# Fitting two helices to a DedA family protein

The surface this minibinder covers on its target, a DedA family protein from Bacteria candidate phyla, combines hydrophobic helix faces and proline-bearing loops with patches of charge.

Target sequence: MHELLQPLTDWSLQILEQFGMIGLFIFSFTESLFHPIPVDPILVAMSAMEKWTNLDIFFWATLGSILGGLMAHFAGSTFGKKVFIKFFSQEKFETGKKFMEKWGVWSVIFVAVTPLPFKVIAWMAGILHMNRLSFFIAEVIGRSGRFLLVLWLFKMIKNW

Starting binder: WRKIRKKIRIKISFYGEGIIDIILLIRTISIIKREIKKGGKLTEKQVREILKDVFKTYIKYEKLLQKIRDFLD

Predicted starting complex, target first:
């Protein structure tokens, strides 16, 4: 895991610099699917450039995150526990399973809104074969809420 | 003791990522706010440098988190 962080970080910055909103989409997609590098600093930085509206930033980040989450659900259901543990860890598997067993669909909303690793819950939903529609609705609520909150907080703190 | 250590290691592995994300967000907002107050609107070059600093900080804290997990193992 750690040996991939530096190349992914450098690659992510280069794509964002070259592609703008498409780069944001790609970064959000991959963040929801497998890498732990948060998109929140990128949202704030793009808002601060005032080159794009906050609505555009929100839309592309949310769309990427939702599609990435659906892909993670698919990957979890297809590749299962062994691949999850290889990419992430046994500890994250145990925690994600515990959350999902206790909270069900609500765990998706909670983790998607908070700075907790959403990809863990998305893969776990696939591994435990959560209904795809239920997962989609939950992630739309959680990720859209999170990105609105981040952009709103930055707007408030910047003007304060 | 061993059960407590394993339980802490599991919690750090999951919640540690969230704590790092919060730290990165706060750092990013603070740096951007300070740069805007100094010179107004940010250029793309300034934003790139800020994001490079934030991502280097992410790697630093992720390595620290891994050292803590290794110690508890």
């Amino acid at each position: 895991m750690h040996e991939l962080l530096q190349p992914l970080t450098d690659w992510s910055l280069q794509i964002l610099e070259q592609f703008g909103m498409i780069g944001l989409f790609i970064f959000s997609f991959t963040e929801s699917l497998f890498h732990p590098i948060p998109v929140d600093p990128i949202l704030v930085a793009m808002s601060a450039m005032e080159k794009w509206t906050n609505l555009d930033i929100f839309f592309w980040a949310t769309l990427g995150s939702i599609l990435g989450g659906l892909m993670a659900h698919f990957a979890g259901s297809t590749f299962g526990k062994k691949v999850f543990i290889k990419f992430f860890s046994q500890e994250k598997f145990e925690t994600g399973k515990k959350f999902m067993e206790k909270w069900g669909v609500w765990s998706v909303i909670f983790v998607a809104v908070t700075p907790l690793p959403f990809k863990v819950i998305a893969w776990m939903a696939g591994i435990l074969h959560m209904n795809r529609l239920s997962f989609f609705i939950a992630e739309v609520i959680g990720r859209s809420g999170r990105f609105l909150l981040v952009l709103w907080l930055f707007k408030m703190i910047k003007n304060w | 003791w061993r059960k407590i250590r394993k339980k802490i290691r599991i919690k750090i592995s999951f919640y540690g990522e969230g704590i790092i994300d919060i730290i990165l967000l706060i750092r990013t907002i603070s740096i951007i706010k300070r740069e805007i107050k100094k010179g107004g609107k940010l250029t793309e070059k300034q934003v790139r440098e800020i994001l490079k600093d934030v991502f280097k900080t992410y790697i630093k804290y992720e390595k620290l988190l891994q050292k803590i997990r290794d110690f508890l193992d």

The binder's first helix runs from the target's Glu91 past Pro115 to Phe154, while its second lies against the target's opening helix and the stretch from Pro36 to Met49. Each round alters the baseline, the best design so far. All structures are computed, and every outcome comes from comparing predicted interfaces rather than from measurement.

## Around the target's Pro38 loop and opening helix

Round 1 changes aspartate 21 to leucine and tyrosine 58 to aspartate, and predicted binding persists unchanged. Leu21 keeps the target's Pro38 and adds Asp40 and Pro115, while Asp58 loses the target's Leu5 and only grazes the Pro36 to Pro38 loop. A gain may offset a loss. Neither change is kept.

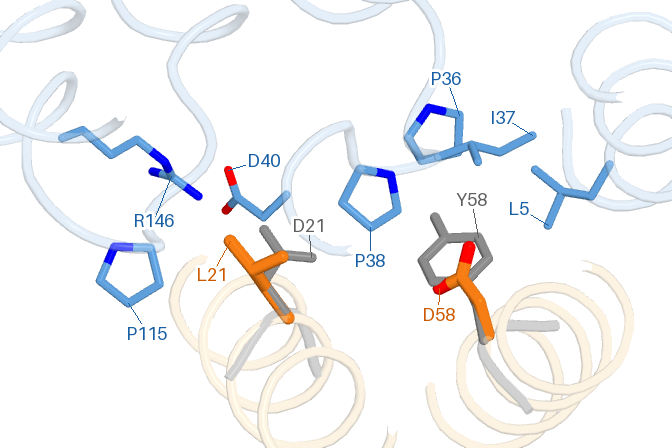
Aspartate 21 to leucine and tyrosine 58 to aspartate, old side chains gray and new orange, with target residues including Pro38 and Pro115 in blue. Only one of the repeated predictions is pictured each time, with dashes for its possible hydrogen bonds; the text goes by what most predictions agree on, which may be fewer bonds.

Round 2 combines leucine 24 to threonine, isoleucine 29 to leucine, glutamate 44 to lysine and valine 54 to threonine, leaving modelled binding as is. Thr24 lets go of the target's Pro38, Leu29 and Thr54 keep their predecessors' partners, and Lys44 trades the target's Lys51 for its Glu17. The baseline stands.

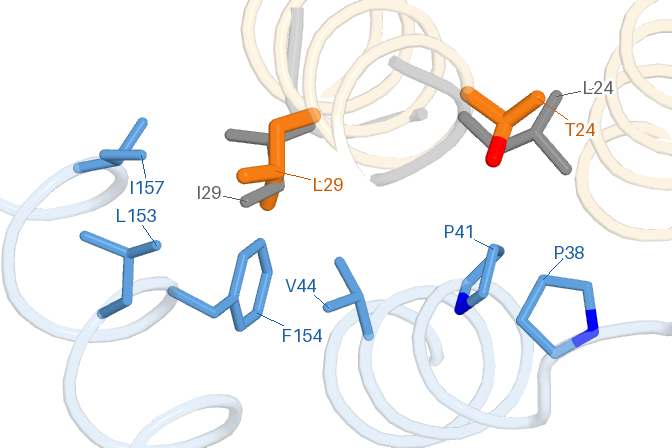
Isoleucine 29 to leucine and leucine 24 to threonine, with target Pro38, Val44 and Phe154.

Round 3 changes arginine 48 to phenylalanine, and the variant is predicted to be neither stronger nor weaker. A salt bridge to the target's Glu17 disappears and the ring finds no lasting partner, suggesting the bridge is dispensable. Arginine stays.

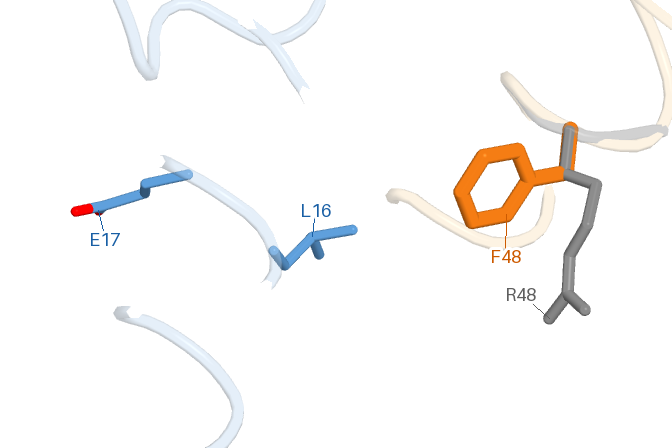
Arginine 48 to phenylalanine, with target Leu16 and Glu17.

Round 4 takes tyrosine 58 to phenylalanine; predicted binding is enhanced. Both rings rest against the target's Leu5, Pro36, Ile37 and Pro38, so the contacts alone do not explain the gain. This nonpolar patch may prefer a ring without a hydroxyl, which is costly to pull away from water. Phe58 joins the baseline.

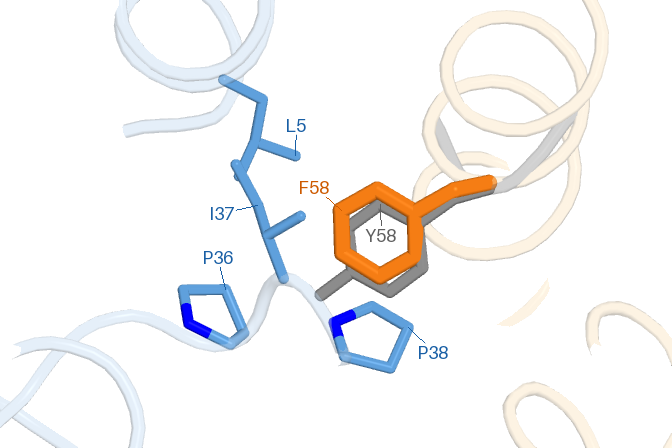
Tyrosine 58 to phenylalanine, with target Leu5, Pro36, Ile37 and Pro38.

## Beside the turn between the binder's helices

In round 5, glutamate 44 to lysine makes no difference to computed binding. Glutamate pairs with the target's Lys51, whereas lysine hydrogen-bonds to the backbone of the target's Glu17, and both touch its Met49. One polar contact seems to replace another, and the change is set aside.

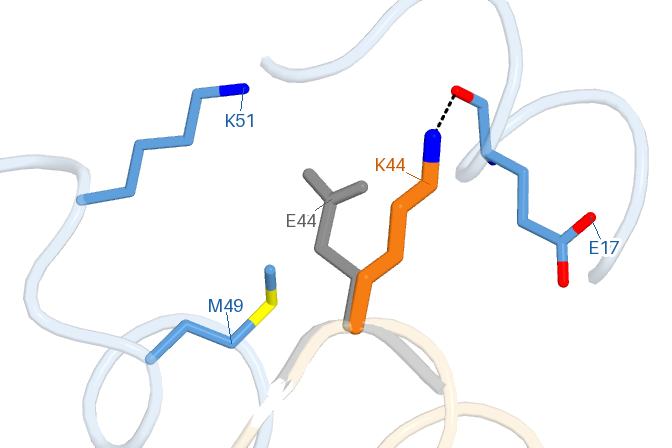
Glutamate 44 to lysine, with target Glu17, Met49 and Lys51.

For round 6, threonine 43 to serine plus glutamate 44 to lysine, binding is expected to hold level. Neither residue at position 43 settles against the target, and Lys44 gives up the salt bridge while only brushing the target's Glu17. The baseline is unchanged.

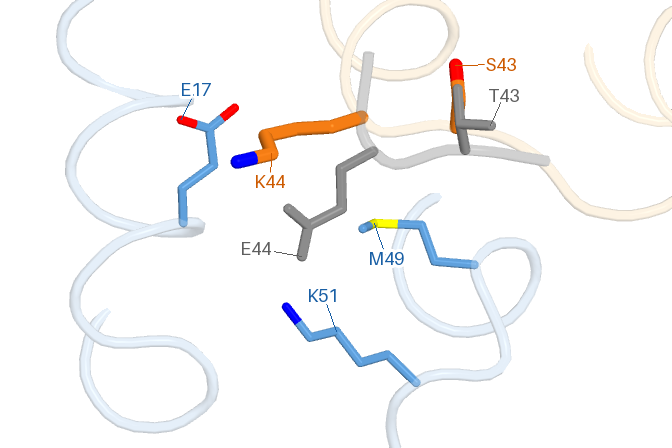
Glutamate 44 to lysine and threonine 43 to serine, with target Glu17, Met49 and Lys51.

In round 7, pairing isoleucine 32 to alanine with glutamate 44 to lysine strengthens predicted binding. Ile32 touches the target's Val44, Ala45, Ala48 and Phe154, and alanine keeps only Phe154. However, the binder's Leu42 gains a backbone hydrogen bond with the target's Ala48, and the binder's Lys33 and Ile36 gain packing.

Lys44 again reaches the backbone of the target's Glu17. Since that change is neutral alone, alanine probably makes the difference, perhaps by letting the helix settle closer. Both are carried forward.

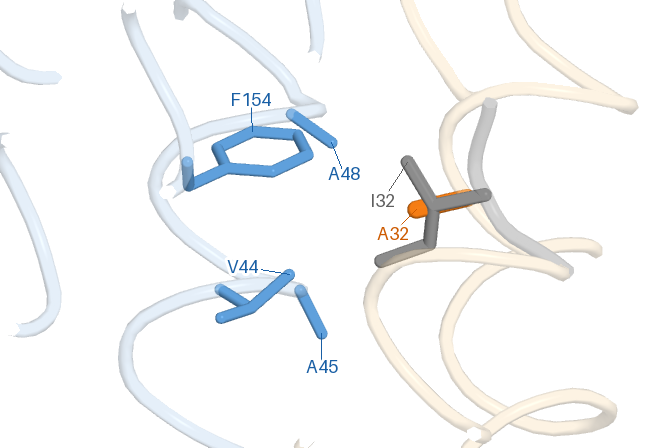
Isoleucine 32 to alanine, with target Val44, Ala45, Ala48 and Phe154.

## Along the binder's helical faces

Round 8 changes isoleucine 29 to lysine and arginine 69 to lysine, giving a far weaker binder in prediction. In the baseline, Ile29 sits among the target's Val44, Phe154 and Ile157, and Arg69 pairs with the target's Glu91. The variant cannot be placed reliably, so its contacts are unknown. Forcing a charge into a hydrophobic cluster is a plausible cause, though neither change is tested alone. Both are dropped.

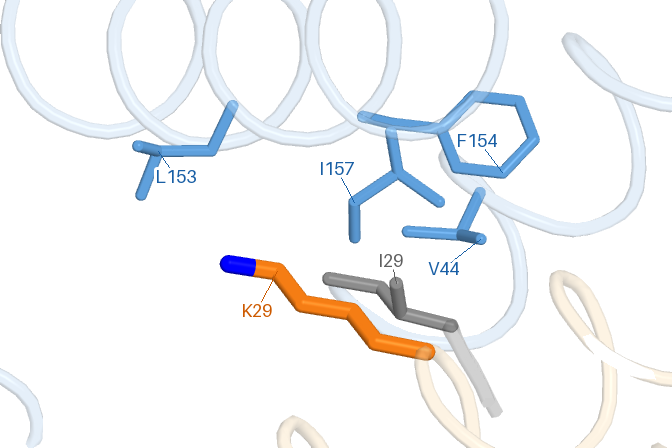
Isoleucine 29 to lysine, with target Val44, Leu153, Phe154 and Ile157.

Round 9 brings phenylalanine 14 to tyrosine and glutamate 17 to valine; modelled binding is diminished. Tyr14 keeps the same target neighbours, including Phe99, Leu116 and Val120, while Val17 forfeits salt bridges to the target's Lys92 and Lys119. The lost charge pairs or a hydroxyl in greasy surroundings could be responsible. The baseline stands.

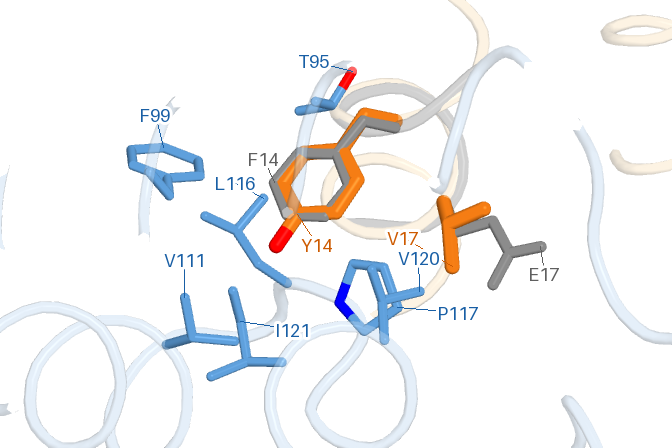
Phenylalanine 14 to tyrosine and glutamate 17 to valine, with target Phe99, Leu116 and Val120.

In round 10, isoleucine 10 to glutamate, aspartate 21 to serine and isoleucine 31 to leucine make the design bind no differently in prediction. Glu10 adds a salt bridge to the target's Lys98 and a backbone hydrogen bond with its Thr95. Ser21 still touches the target's Pro38, and position 31 stays off the interface. The binder's Leu25 loses the target's Asp40, possibly offsetting the gains. None is kept.

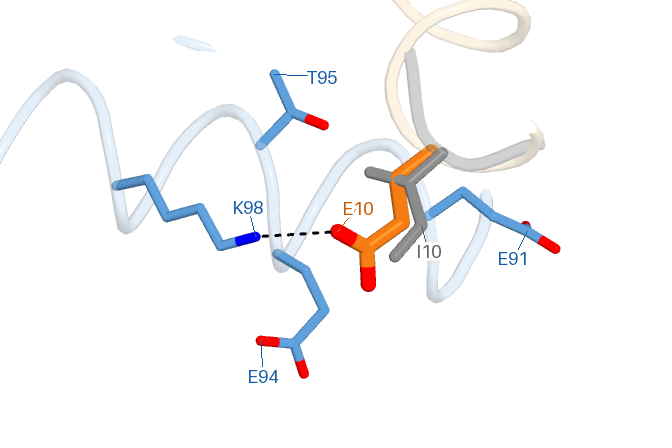
Isoleucine 10 to glutamate, with target Glu91, Glu94, Thr95 and Lys98.

For round 11, leucine 24 to alanine, predicted binding deteriorates sharply. Leucine leans on the target's Pro38, which alanine scarcely reaches, and the binder's second helix loses contacts with the target's Leu5, Gln6 and Ser12. Threonine also loses Pro38 in round 2 without a net penalty, so that contact cannot be the whole story. Some bulk here may help seat both helices. Leucine stays.

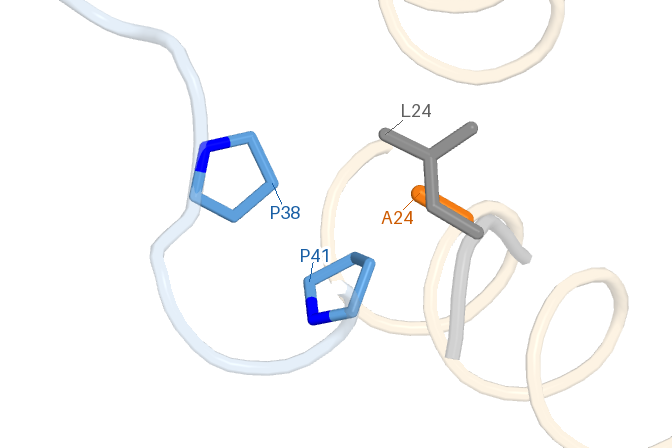
Leucine 24 to alanine, with target Pro38 and Pro41.

In round 12, threonine 28 to valine with isoleucine 59 to asparagine weakens computed binding. Val28 retains the target's Pro41 and Val44, but Asn59 holds only the target's Leu5, losing Gln6 and Thr9. Poorer packing against that helix may be the cost, although the changes are not separated. Both are discarded.

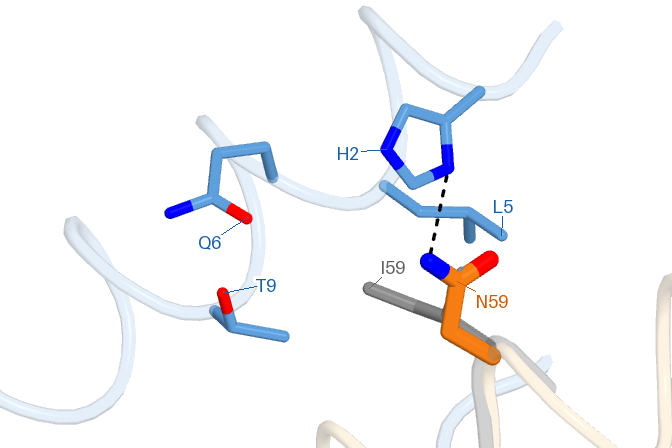
Isoleucine 59 to asparagine, with target His2, Leu5, Gln6 and Thr9.

## The target's Pro115 loop and the interface edges

Round 13 changes aspartate 21 to asparagine, lysine 41 to proline and aspartate 73 to glutamine, and the variant is predicted to be the stronger binder. Asn21 keeps the target's Pro38 and hydrogen-bonds to the backbone of its Pro115, using an amide donor that aspartate lacks. The binder's Pro41 still touches the target's Glu50 and may stiffen the turn, while position 73 stays clear. All three enter the baseline and share the credit.

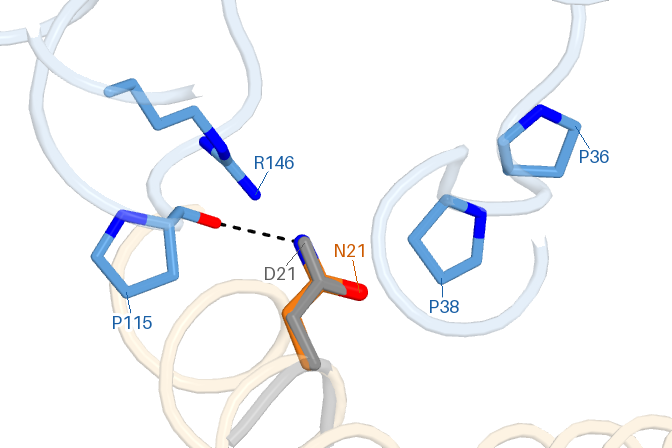
Aspartate 21 to asparagine, with target Pro36, Pro38, Pro115 and Arg146.

Round 14 takes isoleucine 10 to tryptophan and lysine 44 to threonine; expected binding is diminished. For all its size, tryptophan touches only the target's Glu91, as isoleucine does, and the binder's Ser13 and Arg69 lose their contacts with that residue. Thr44 also gives up the hydrogen bond to the target's Glu17. Either site could contribute, and neither change is kept.

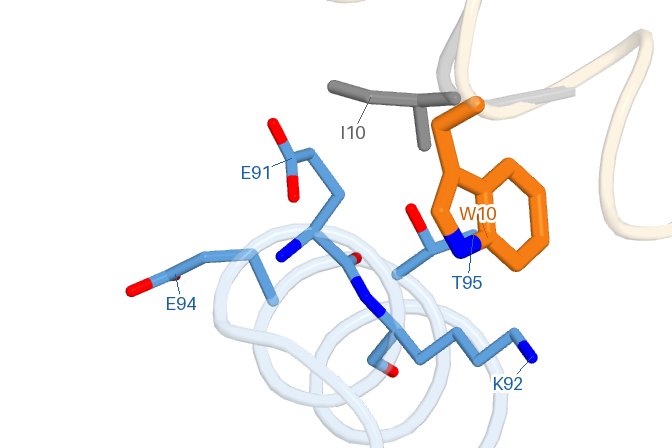
Isoleucine 10 to tryptophan, with target Glu91, Lys92, Glu94 and Thr95.

In round 15, tryptophan 1 to serine and isoleucine 36 to valine make the design bind better in prediction. Position 1 has no stable target contact either way, and Val36 meets the target's Ala48 and Lys158 just as isoleucine does. The contacts leave this gain unexplained. Both changes go forward.

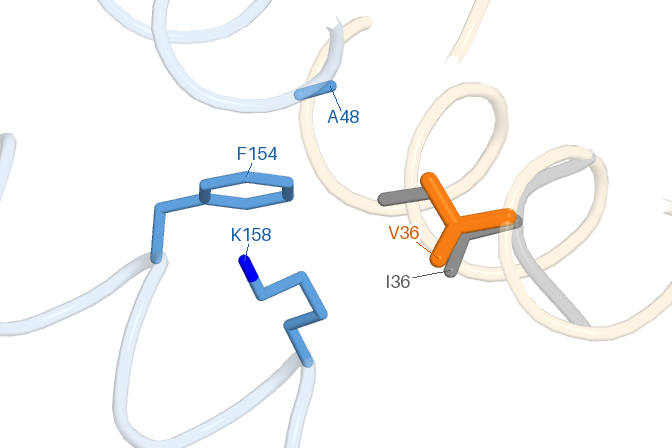
Isoleucine 36 to valine, with target Ala48, Phe154 and Lys158.

For round 16, isoleucine 22 to alanine and arginine 48 to leucine, modelled binding stays about the same. Ala22 still reaches the target's Pro115, and Leu48 exchanges the salt bridge with the target's Glu17 for packing against its Leu13. That bridge again looks optional. The baseline stands.

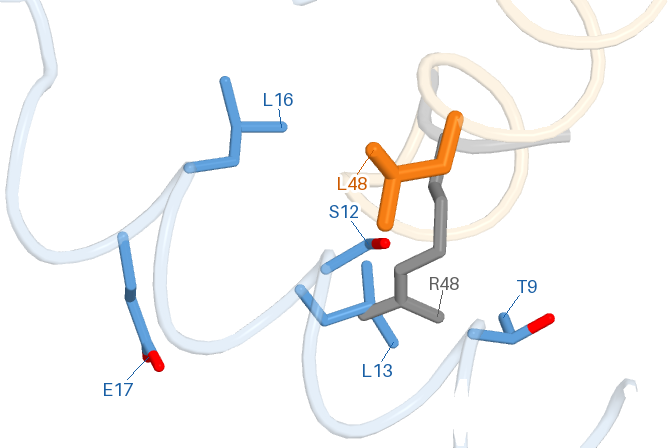
Arginine 48 to leucine, with target Leu13, Leu16 and Glu17.

Round 17 combines isoleucine 10 to glutamate, isoleucine 22 to alanine, lysine 33 to arginine and tyrosine 61 to leucine, which strengthens predicted binding. Glu10 again engages the target's Lys98 and Thr95. Where Lys33 simply rests against the target's Ile157, arginine's several donors allow hydrogen bonds to the backbones of Ile157 and Trp160. Ala22 keeps the target's Pro115, and position 61 remains off the interface.

Glu10 and Ala22 each appear in earlier neutral combinations, making Arg33 an appealing explanation, but no variant isolates it. All four are adopted.

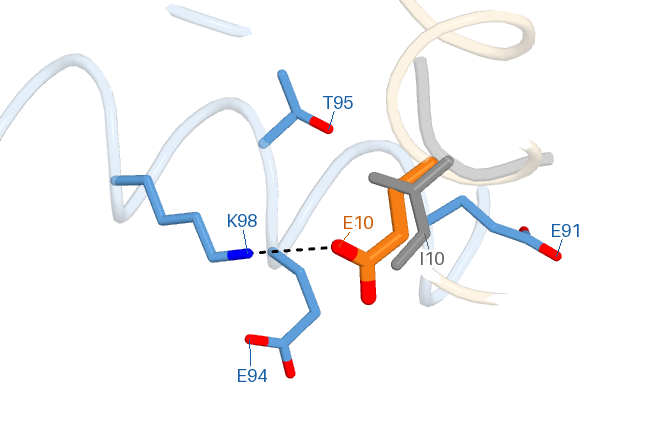
Isoleucine 10 to glutamate, with target Glu91, Glu94, Thr95 and Lys98.

Round 18 brings lysine 3 to glutamate and serine 13 to alanine; computed binding is preserved. Position 3 has no lasting target partner, and Ala13 touches the target's Glu91 as serine does, suggesting the hydroxyl adds little. Neither is kept.

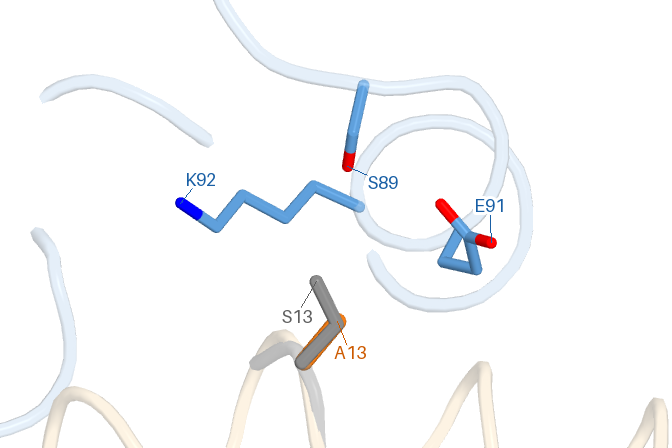
Serine 13 to alanine, with target Ser89, Glu91 and Lys92.

## The whole interface

The best design is the baseline from round 17, with a confidently modelled interface and far better predicted binding than the start.

Final binder: SRKIRKKIREKISFYGEGIINAILLIRTISIARREVKKGGPLTKKQVREILKDVFKTFIKLEKLLQKIRDFLQ

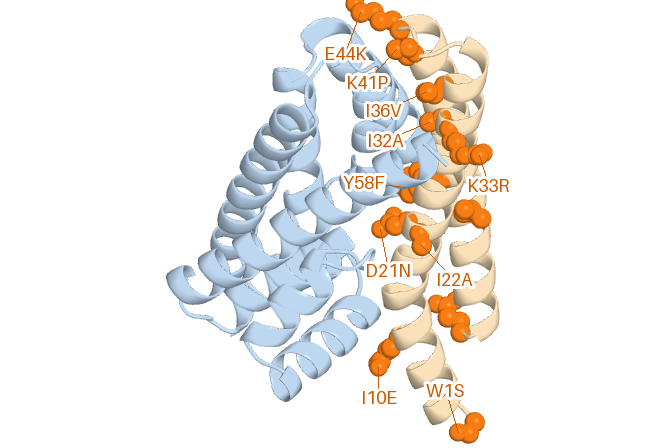
The final complex, target pale blue and binder pale orange, with side chains that differ from the start as orange spheres.

The predictions favor a hydrophobic centre on the binder: phenylalanine at 58 and leucine at 24 against the target's Pro38 loop, isoleucine or leucine at 29 against its Val44, Phe154 and Ile157, and probably Phe14 and Ile59 on either side. Bigger is not always favored, since alanine suits position 32 and the best design carries valine at 36.

Around that centre, the favored combinations offer hydrogen-bond donors to the target's backbone, through Asn21 and Arg33, and acids to its lysines, through the binder's Glu10 and Glu17. Evidence for these comes from grouped changes. Binder position 48 tolerates quite different side chains, and 44 accepts either charge.

The clearest change to avoid is shrinking the binder's Leu24 to alanine. With less certainty about individual causes, the predictions also argue against a charge at 29, a polar side chain at 59, tyrosine at 14 together with valine at 17, and tryptophan at 10 together with threonine at 44.